# Shaping a minibinder against acylphosphatase

The surface we are looking at belongs to an acylphosphatase from Alphaproteobacteria. It centres on a helix bearing acidic, polar and hydrophobic side chains, and takes in the following loop, the start of a strand and part of a neighbouring helix. A 93-residue minibinder covers it with its second and third helices. All structures and binding effects here are computed, not measured.

Here is the target: MTLLSSITTIHLKVYGKVQGVSYRYWVKENAIKLGISGWVKNKDDKTVEIIANGTQAHIDSFIESCNIGSENSEVQKVDILLIDKVGHGGSFPLSDFQILYDNLSDD

And here is our starting binder: QLSSELARRIVRAFDRFLQESEAAMEGLSVEGLGELGRVQTRVFQAFLELVRENSGLSPEDKREAEKEIRRRKREHFKRYLEALEKAEEAEAQ

Here is the predicted structure of the unmutated complex.
């Protein structure tokens, strides 16, 4: 029997030495392990922005992974900007987890 | 190797917590692992704060101690996720 948990969408902002240190790959690898859908991207202000959707239990573990960070990262703070509980069946638009690339030189 | 005896003691204390916490994971239900995971998270963050706010540590010692704490937590977190996956699969059957 599979336990059905509430589905949660969260919006995170990550501060610290988190760009250019494989942090987004670390985030994606853990999202895949936890069945998390969403995306991660670098921001112009040197932070990392994350949208993640999954069961509450997996979201909790995913947030922990974001606090731990990749080997060469130095995570200072993970802010939870929004917590949105959605019903089962999902209005969440993604079914996978993506790294979104932001090419600052092509603005 | 950490340069400060204080920094080494802090990291060793965290390592002892991780060893005991890992032993406690064995045989836990999904619910039990969830509770333990929340404790692990609180203790990890408390140790980071202890290092960051410690006036007895140089900036370099703070950075190195935090790096060592995160490295050990990263290794432990992998085993925690494996335990959680196994427990979830067992309870689904």
């Amino acid at each position: 029997m599979t336990l059905l948990s509430s589905i949660t969408t969260i919006h995170l902002k990550v501060y610290g030495k988190v760009q250019g240190v494989s942090y987004r790959y670390w985030v994606k690898e853990n999202a895949i392990k936890l069945g998390i859908s969403g995306w991660v991207k670098n921001k112009d202000d040197k932070t990392v922005e994350i949208i993640a959707n999954g069961t509450q239990a997996h979201i909790d573990s995913f947030i922990e992974s974001c606090n731990i960070g990749s080997e060469n990262s130095e995570v200072q703070k993970v802010d939870i900007l929004l917590i949105d509980k959605v019903g089962h069946g999902g209005s969440f638009p993604l079914s996978d987890f993506q790294i979104l690339y932001d090419n600052l030189s092509d603005d | 190797q950490l340069s400060s005896e204080l920094a080494r003691r802090i990291v060793r204390a965290f390592d002892r917590f991780l060893q005991e916490s890992e032993a406690a994971m064995e045989g836990l239900s999904v619910e039990g692992l969830g509770e333990l995971g929340r404790v692990q998270t609180r203790v990890f963050q408390a140790f980071l704060e202890l290092v960051r706010e410690n006036s007895g540590l140089s900036p370099e010692d703070k950075r190195e101690a935090e790096k060592e704490i995160r490295r050990r937590k990263r290794e432990h977190f992998k085993r925690y996720l494996e335990a959680l996956e196994k427990a979830e699969e067992a309870e689904a059957q």

From the binder's second helix, Thr41 meets target Glu64, and Phe44 rests on Asn67 and Ile68. From its third, Arg70 and Arg74 hydrogen-bond to the target's backbone, Lys73 pairs with Glu64, and Phe77 lies along the central helix. Each new design mutates the best design so far, initially this one.

## Around the target's Ile68

We begin with Thr41Lys + Phe44Asn, a far poorer predicted binder. The model cannot place it reliably, so we have no new contacts to inspect. Replacing the ring over target Ile68 with a small amide may cost hydrophobic packing, but the longer, charged Lys41 could also contribute.

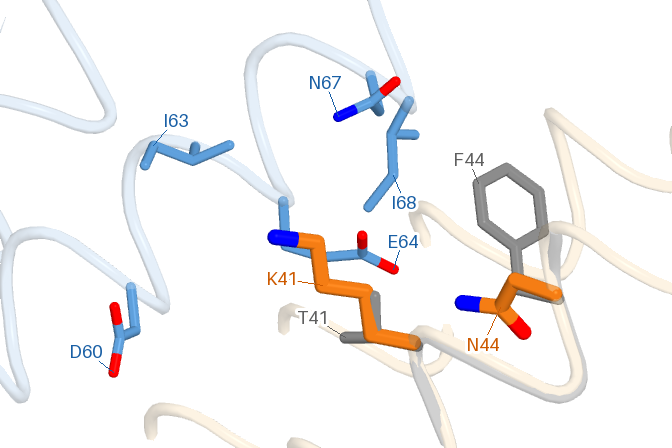
Thr41Lys + Phe44Asn overlaid on the earlier pose near target Glu64, Asn67 and Ile68, with old side chains gray, new ones orange and target residues blue. Throughout, dashed lines are the polar contacts of just the one model drawn; the text goes by what most predictions agree on, which may be fewer bonds.

With Arg70Phe + Arg74Tyr, predicted binding is greatly reduced. The arginines donate hydrogen bonds to the target's backbone, Arg70 at Asn67, Ile68 and Val75, and Arg74 at Gly69 and Ser70. Rigid aromatic rings probably fit poorly there, and no dependable complex emerges.

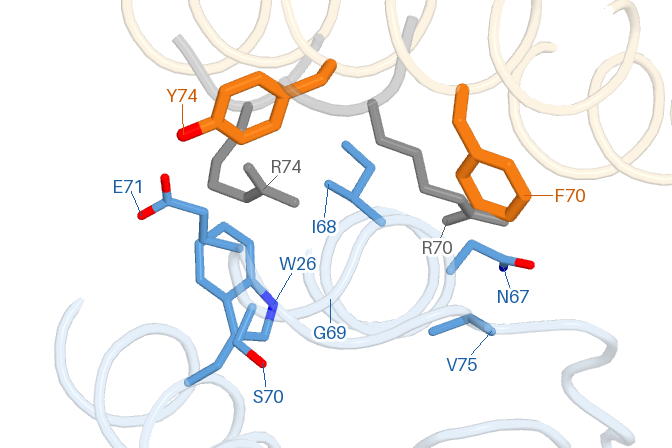
Arg70Phe + Arg74Tyr beside target Trp26, Asn67 through Glu71, and Val75.

Glu66Ala + Phe77Pro is predicted to be strongly deleterious. Binder Glu66 only grazes the target, whereas Phe77 covers its Ser61, Glu64, Ser65 and Ile68. Proline removes that ring and tends to break helices, which may be why the binder's placement becomes uncertain.

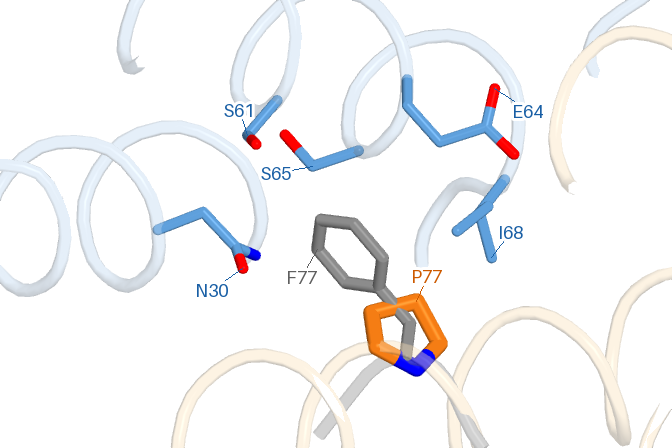
Phe77Pro superimposed on the earlier pose, by target Ser61, Glu64, Ser65 and Ile68.

Now take Phe77Leu + Glu91Asn: the modelled interaction gets much weaker. Leucine keeps target Ser65 and Ile68 and reaches Trp26, but gives up Ser61 and Glu64. Binder position 91 loses only a faint touch on target Met1, suggesting that hydrophobicity alone cannot replace the broad ring at 77.

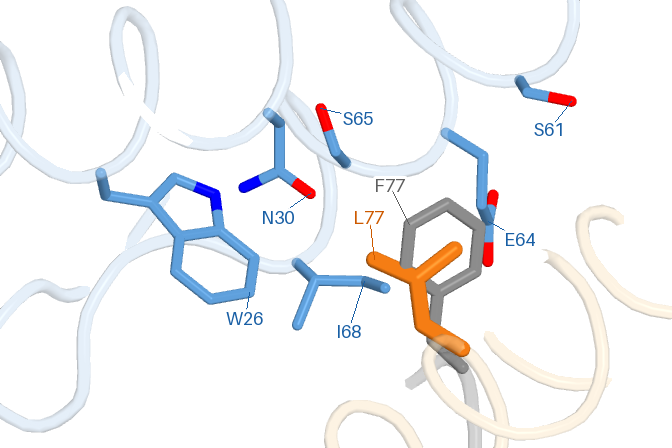
Phe77Leu among target Trp26, Ser61, Glu64, Ser65 and Ile68.

Arg70Gly + Lys73Arg leaves predicted binding essentially unchanged. Glycine abandons Arg70's hydrogen bonds, and Arg73 stays on target Ile68 without the salt bridge to Glu64. New contacts may compensate, including binder Arg38 with target Glu64 and binder Thr41 with target Asn67. Neutral designs like this are not carried forward.

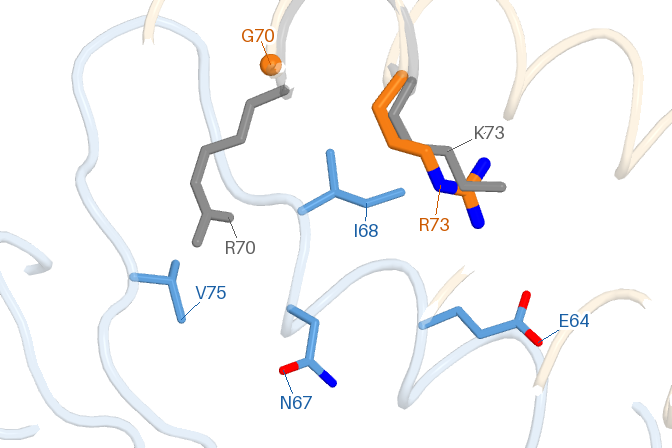
Arg70Gly + Lys73Arg with target Glu64, Asn67, Ile68 and Val75.

Phe77Lys + Ala92Tyr gives a much poorer predicted binder, with no trustworthy pose. Binder Ala92 is peripheral, just brushing target Met1, so the likelier cause is a flexible, charged chain replacing the ring against target Ile68.

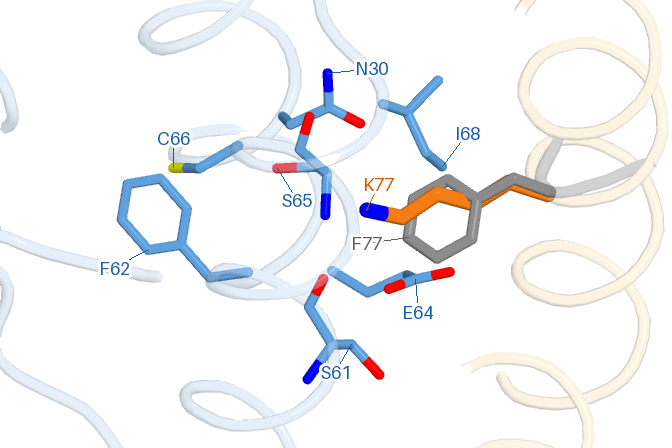
Phe77Lys laid onto the earlier pose, near target Ser61, Glu64, Ser65 and Ile68.

For Arg74Met + Gln93Asn, the modelled interaction gets weaker. Methionine still lies against target Trp26 and Ile68, but cannot donate hydrogen bonds to the backbone of Gly69 and Ser70. The binder's terminal residue makes no lasting contact either way, which points tentatively to position 74.

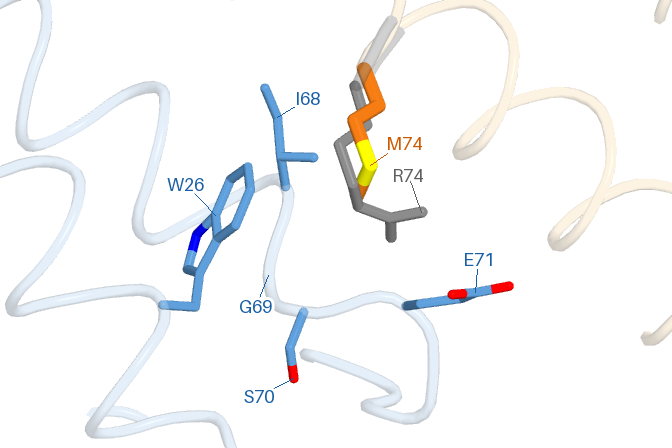
Arg74Met against target Trp26, Ile68, Gly69 and Ser70.

Arg52Gln + Phe77Tyr is predicted to be deleterious. In the second helix, Gln52 loses arginine's hydrogen bond to the backbone of target Val75. Tyr77 retains most of the ring's packing and adds a hydrogen bond to the backbone of target Ser61, which may not repay stripping water from its hydroxyl. Either mutation could be responsible.

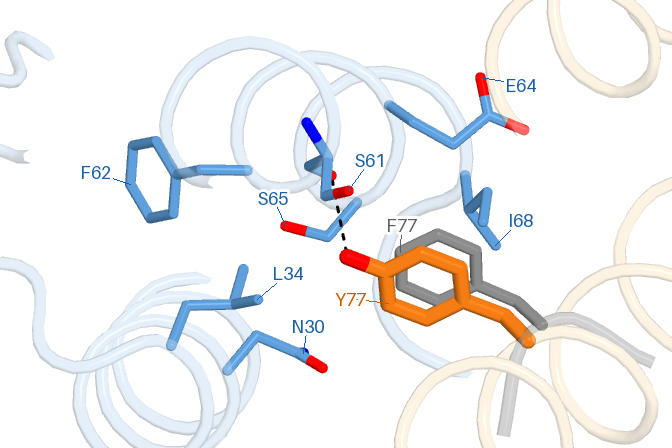
Phe77Tyr alongside target Ser61, Glu64, Ser65 and Ile68.

## The target's Glu64 and Ser61

Next comes Glu20Ala + Gln40Arg, and predicted binding is improved. Position 20, in the first helix, stays out of the interface. Gln40 has no steady partner, but the longer, positive Arg40 forms a salt bridge with target Glu64. Elsewhere, binder Arg38 settles against target Asp60 and Thr41 against Asn67, while binder Tyr80 hydrogen-bonds to target Ser61 as Phe77 leaves it. We cannot divide the credit, and both mutations enter the best design so far.

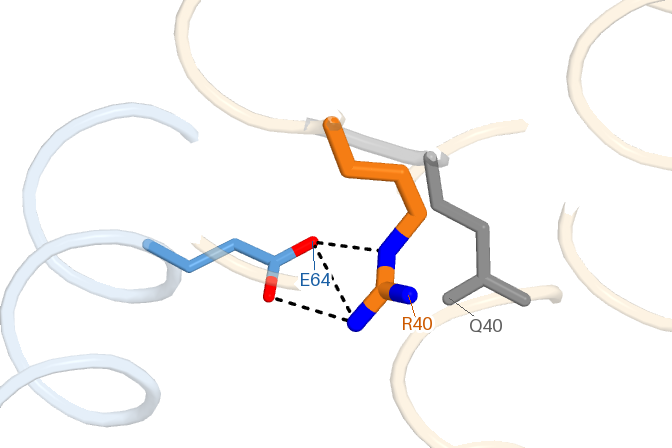
Gln40Arg facing target Glu64.

On this background, Phe77Arg + Tyr80Leu sharply reduces predicted binding. Both rings lying along the target's central helix disappear, together with the hydroxyl that bonds to its Ser61. The model finds no convincing arrangement, plausibly because so much flat packing surface is gone.

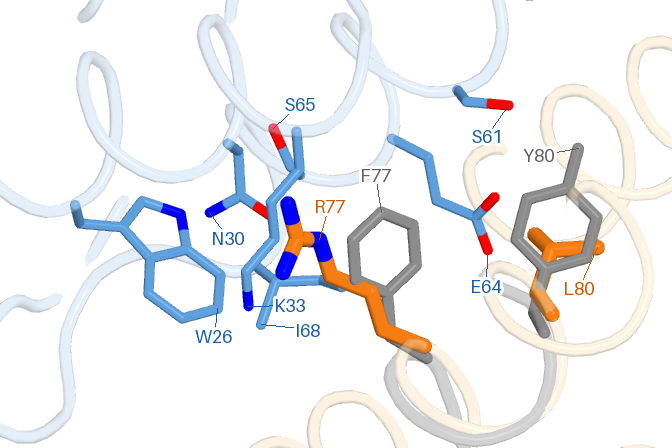
Phe77Arg + Tyr80Leu overlaid on the earlier pose, near target Ser61, Glu64, Ser65 and Ile68.

## The target's loop and strand

Thr41Tyr + Arg70Lys makes the modelled interaction far weaker. Tyr41 gains a hydrogen bond to target Asn67, but Lys70 loses arginine's backbone bonds, and binder Arg38 and Arg40 lose packing on target Asp60 and Glu64. Since glycine at 70 is tolerated in an earlier pairing, crowding by the tyrosine may matter here.

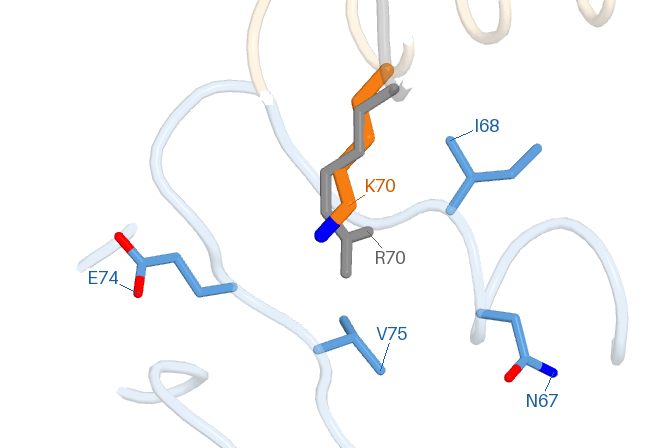
Arg70Lys near target Asn67, Ile68, Glu74 and Val75.

Glu35Tyr + Arg52Gln is predicted to be neutral. Binder position 35 hardly reaches target Asp60 with either side chain, while Gln52 lets go of target Val75 and Gln76. Those contacts appear dispensable, casting suspicion on the tyrosine in the earlier Arg52Gln + Phe77Tyr.

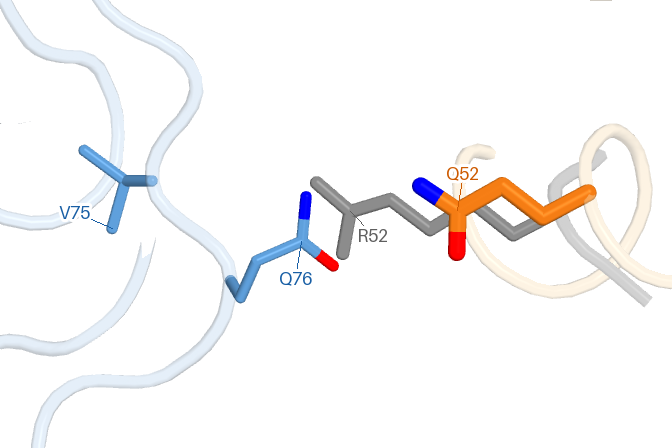
Arg52Gln beside target Val75 and Gln76.

Gly34His + Arg74Val yields a poorer predicted binder. His34, in the second helix, gains packing on target Ala57. The short Val74 loses target Trp26 and Glu71 and scarcely reaches Ile68. Lost reach or added histidine bulk could contribute; this design cannot separate them.

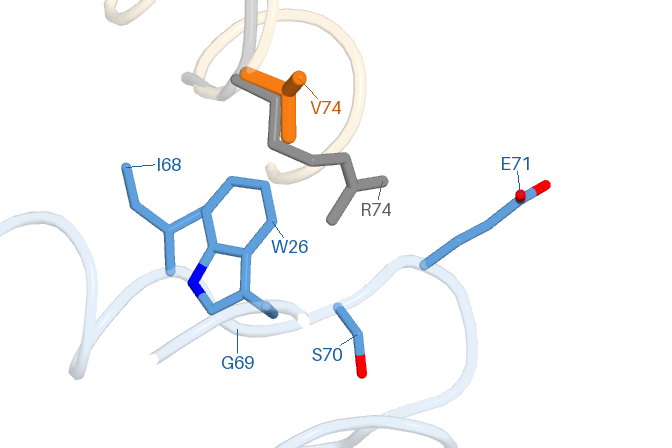
Arg74Val with target Trp26, Ile68 and Glu71.

## Along the target's central helix and its edges

With Gln45Met + Phe77Arg, predicted binding is greatly reduced. Met45 trades a hydrogen bond to target Asn67 for packing. Arg77 hydrogen-bonds to target Asn30 and Ser61 and pairs with Glu64, but leaves Ile68. Meanwhile, binder Tyr80 loses its bond to Ser61. The new polar contacts seem a poor exchange for the ring's fit.

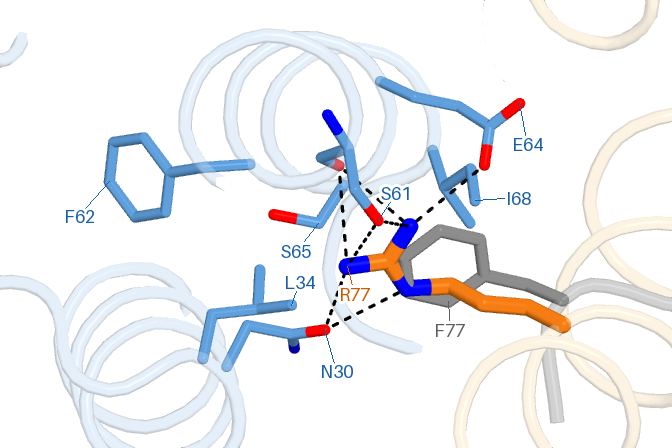
Phe77Arg among target Asn30, Ser61, Glu64, Ser65 and Ile68.

After Arg74Thr + Glu88Gln, the modelled interaction is about as strong as before. Gln88 preserves the hydrogen bond and packing with target His58, so a charge seems unnecessary there. Thr74, like valine, only skims target Ile68. The contacts do not explain why this design fares better than those with valine or methionine.

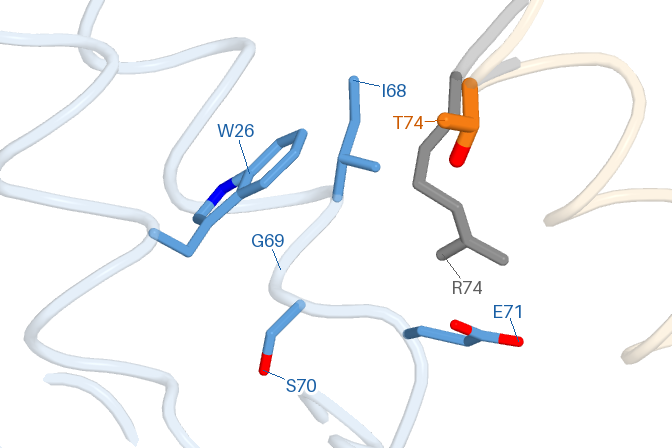
Arg74Thr near target Trp26, Ile68 and Glu71.

Arg40Lys + Tyr80Leu is predicted to be neutral. Lysine maintains the salt bridge to target Glu64. Leucine cannot hydrogen-bond to target Ser61, but binder Phe77 regains contact there. This tolerance suggests that Phe77Arg drives the loss in the earlier Phe77Arg + Tyr80Leu.

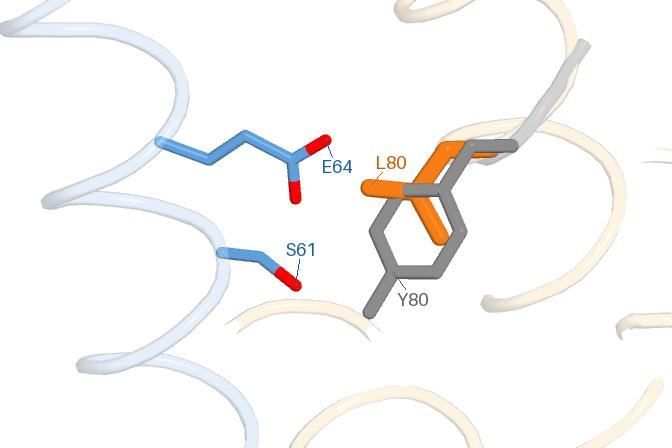
Tyr80Leu next to target Ser61 and Glu64.

Gly37Ala + Phe44Leu produces a better predicted binder. Where glycine merely brushes target Glu64, alanine sets a methyl group against Asp60, and it generally stabilizes helices too. Leu44 covers target Asn67 and Ile68 as phenylalanine does, with less bulk. Either or both may help, and both join the best design so far.

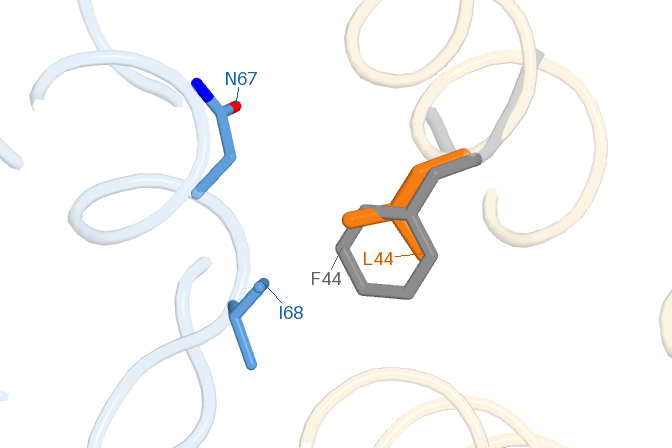
Phe44Leu against target Asn67 and Ile68.

With Glu35Asn + Glu66Gln, predicted binding is about the same. The glutamates only skirt target Asp60 and Val75, respectively, and their neutral replacements make no lasting contact. Binder Arg52 also releases the target, while Gln45 gains packing on target Asn67. These peripheral charges appear to matter little.

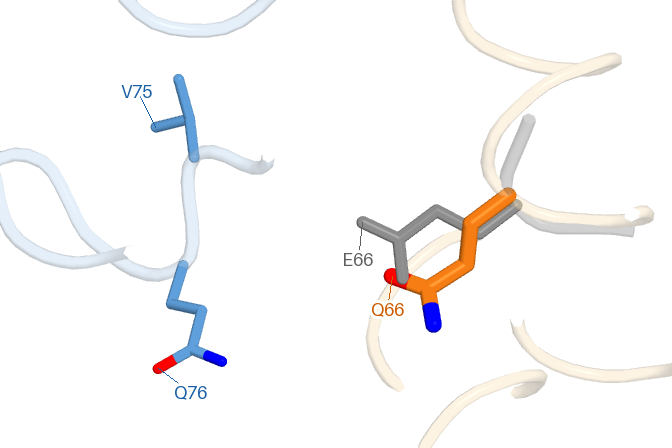
Glu66Gln near target Val75 and Gln76.

Arg40Met + Tyr80Phe leaves the modelled interaction roughly unchanged. The salt bridge to target Glu64 and the hydrogen bond to Ser61 both vanish, while binder Leu84 gains packing on target His58. That may compensate, but it cautions us against crediting the earlier improvement to those polar bonds alone.

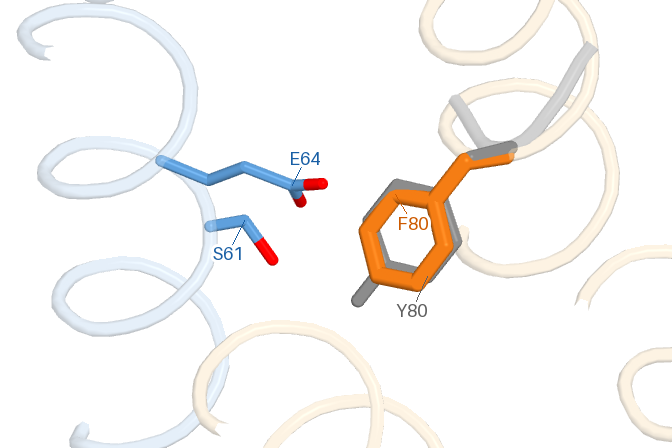
Tyr80Phe beside target Ser61 and Glu64.

## The interface as a whole

The best design overall carries Glu20Ala + Gly37Ala + Gln40Arg + Phe44Leu. It is a far better predicted binder than the start, with a confidently modelled interface.

Its sequence is: QLSSELARRIVRAFDRFLQASEAAMEGLSVEGLGELARVRTRVLQAFLELVRENSGLSPEDKREAEKEIRRRKREHFKRYLEALEKAEEAEAQ

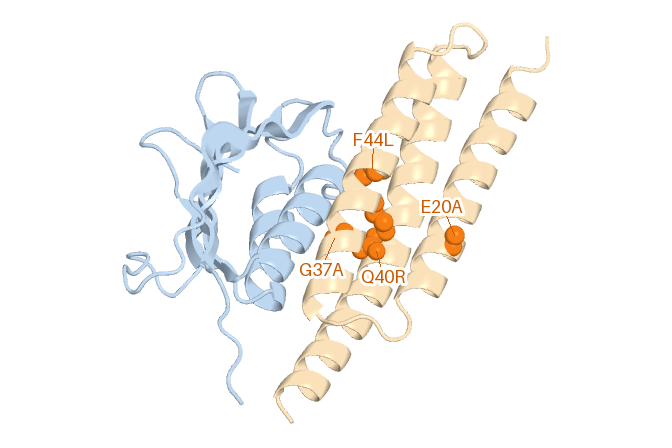
The final complex, with the target pale blue, the binder pale orange and side chains that differ from the start as orange spheres.

So what does this target want? Above all, the predictions favor phenylalanine at binder position 77, spread across target Glu64, Ser65 and Ile68. Every design replacing it fares worse, although each also carries another mutation. On the second helix, they favor leucine at 44 over target Asn67 and Ile68, together with alanine at 37 and a compact threonine at 41.

Around that core, the favored design sets positive Arg38, Arg40 and Lys73 against the target's acidic Asp60 and Glu64. Binder Arg70 and Arg74 reach backbone groups around the loop, while Gln45, Tyr80 and Glu88 hydrogen-bond to target Asn67, Ser61 and His58, respectively. This polar rim looks more forgiving, since positions 40, 52, 70, 73, 74, 80 and 88 each accept a replacement in some pairing.

The predictions argue against proline or a charge at 77, aromatic rings at 70 and 74 together, and the tested pairings that enlarge 41 or make 44 polar. They favor preserving the hydrophobic fit around target Ile68 before adding hydrogen bonds or salt bridges.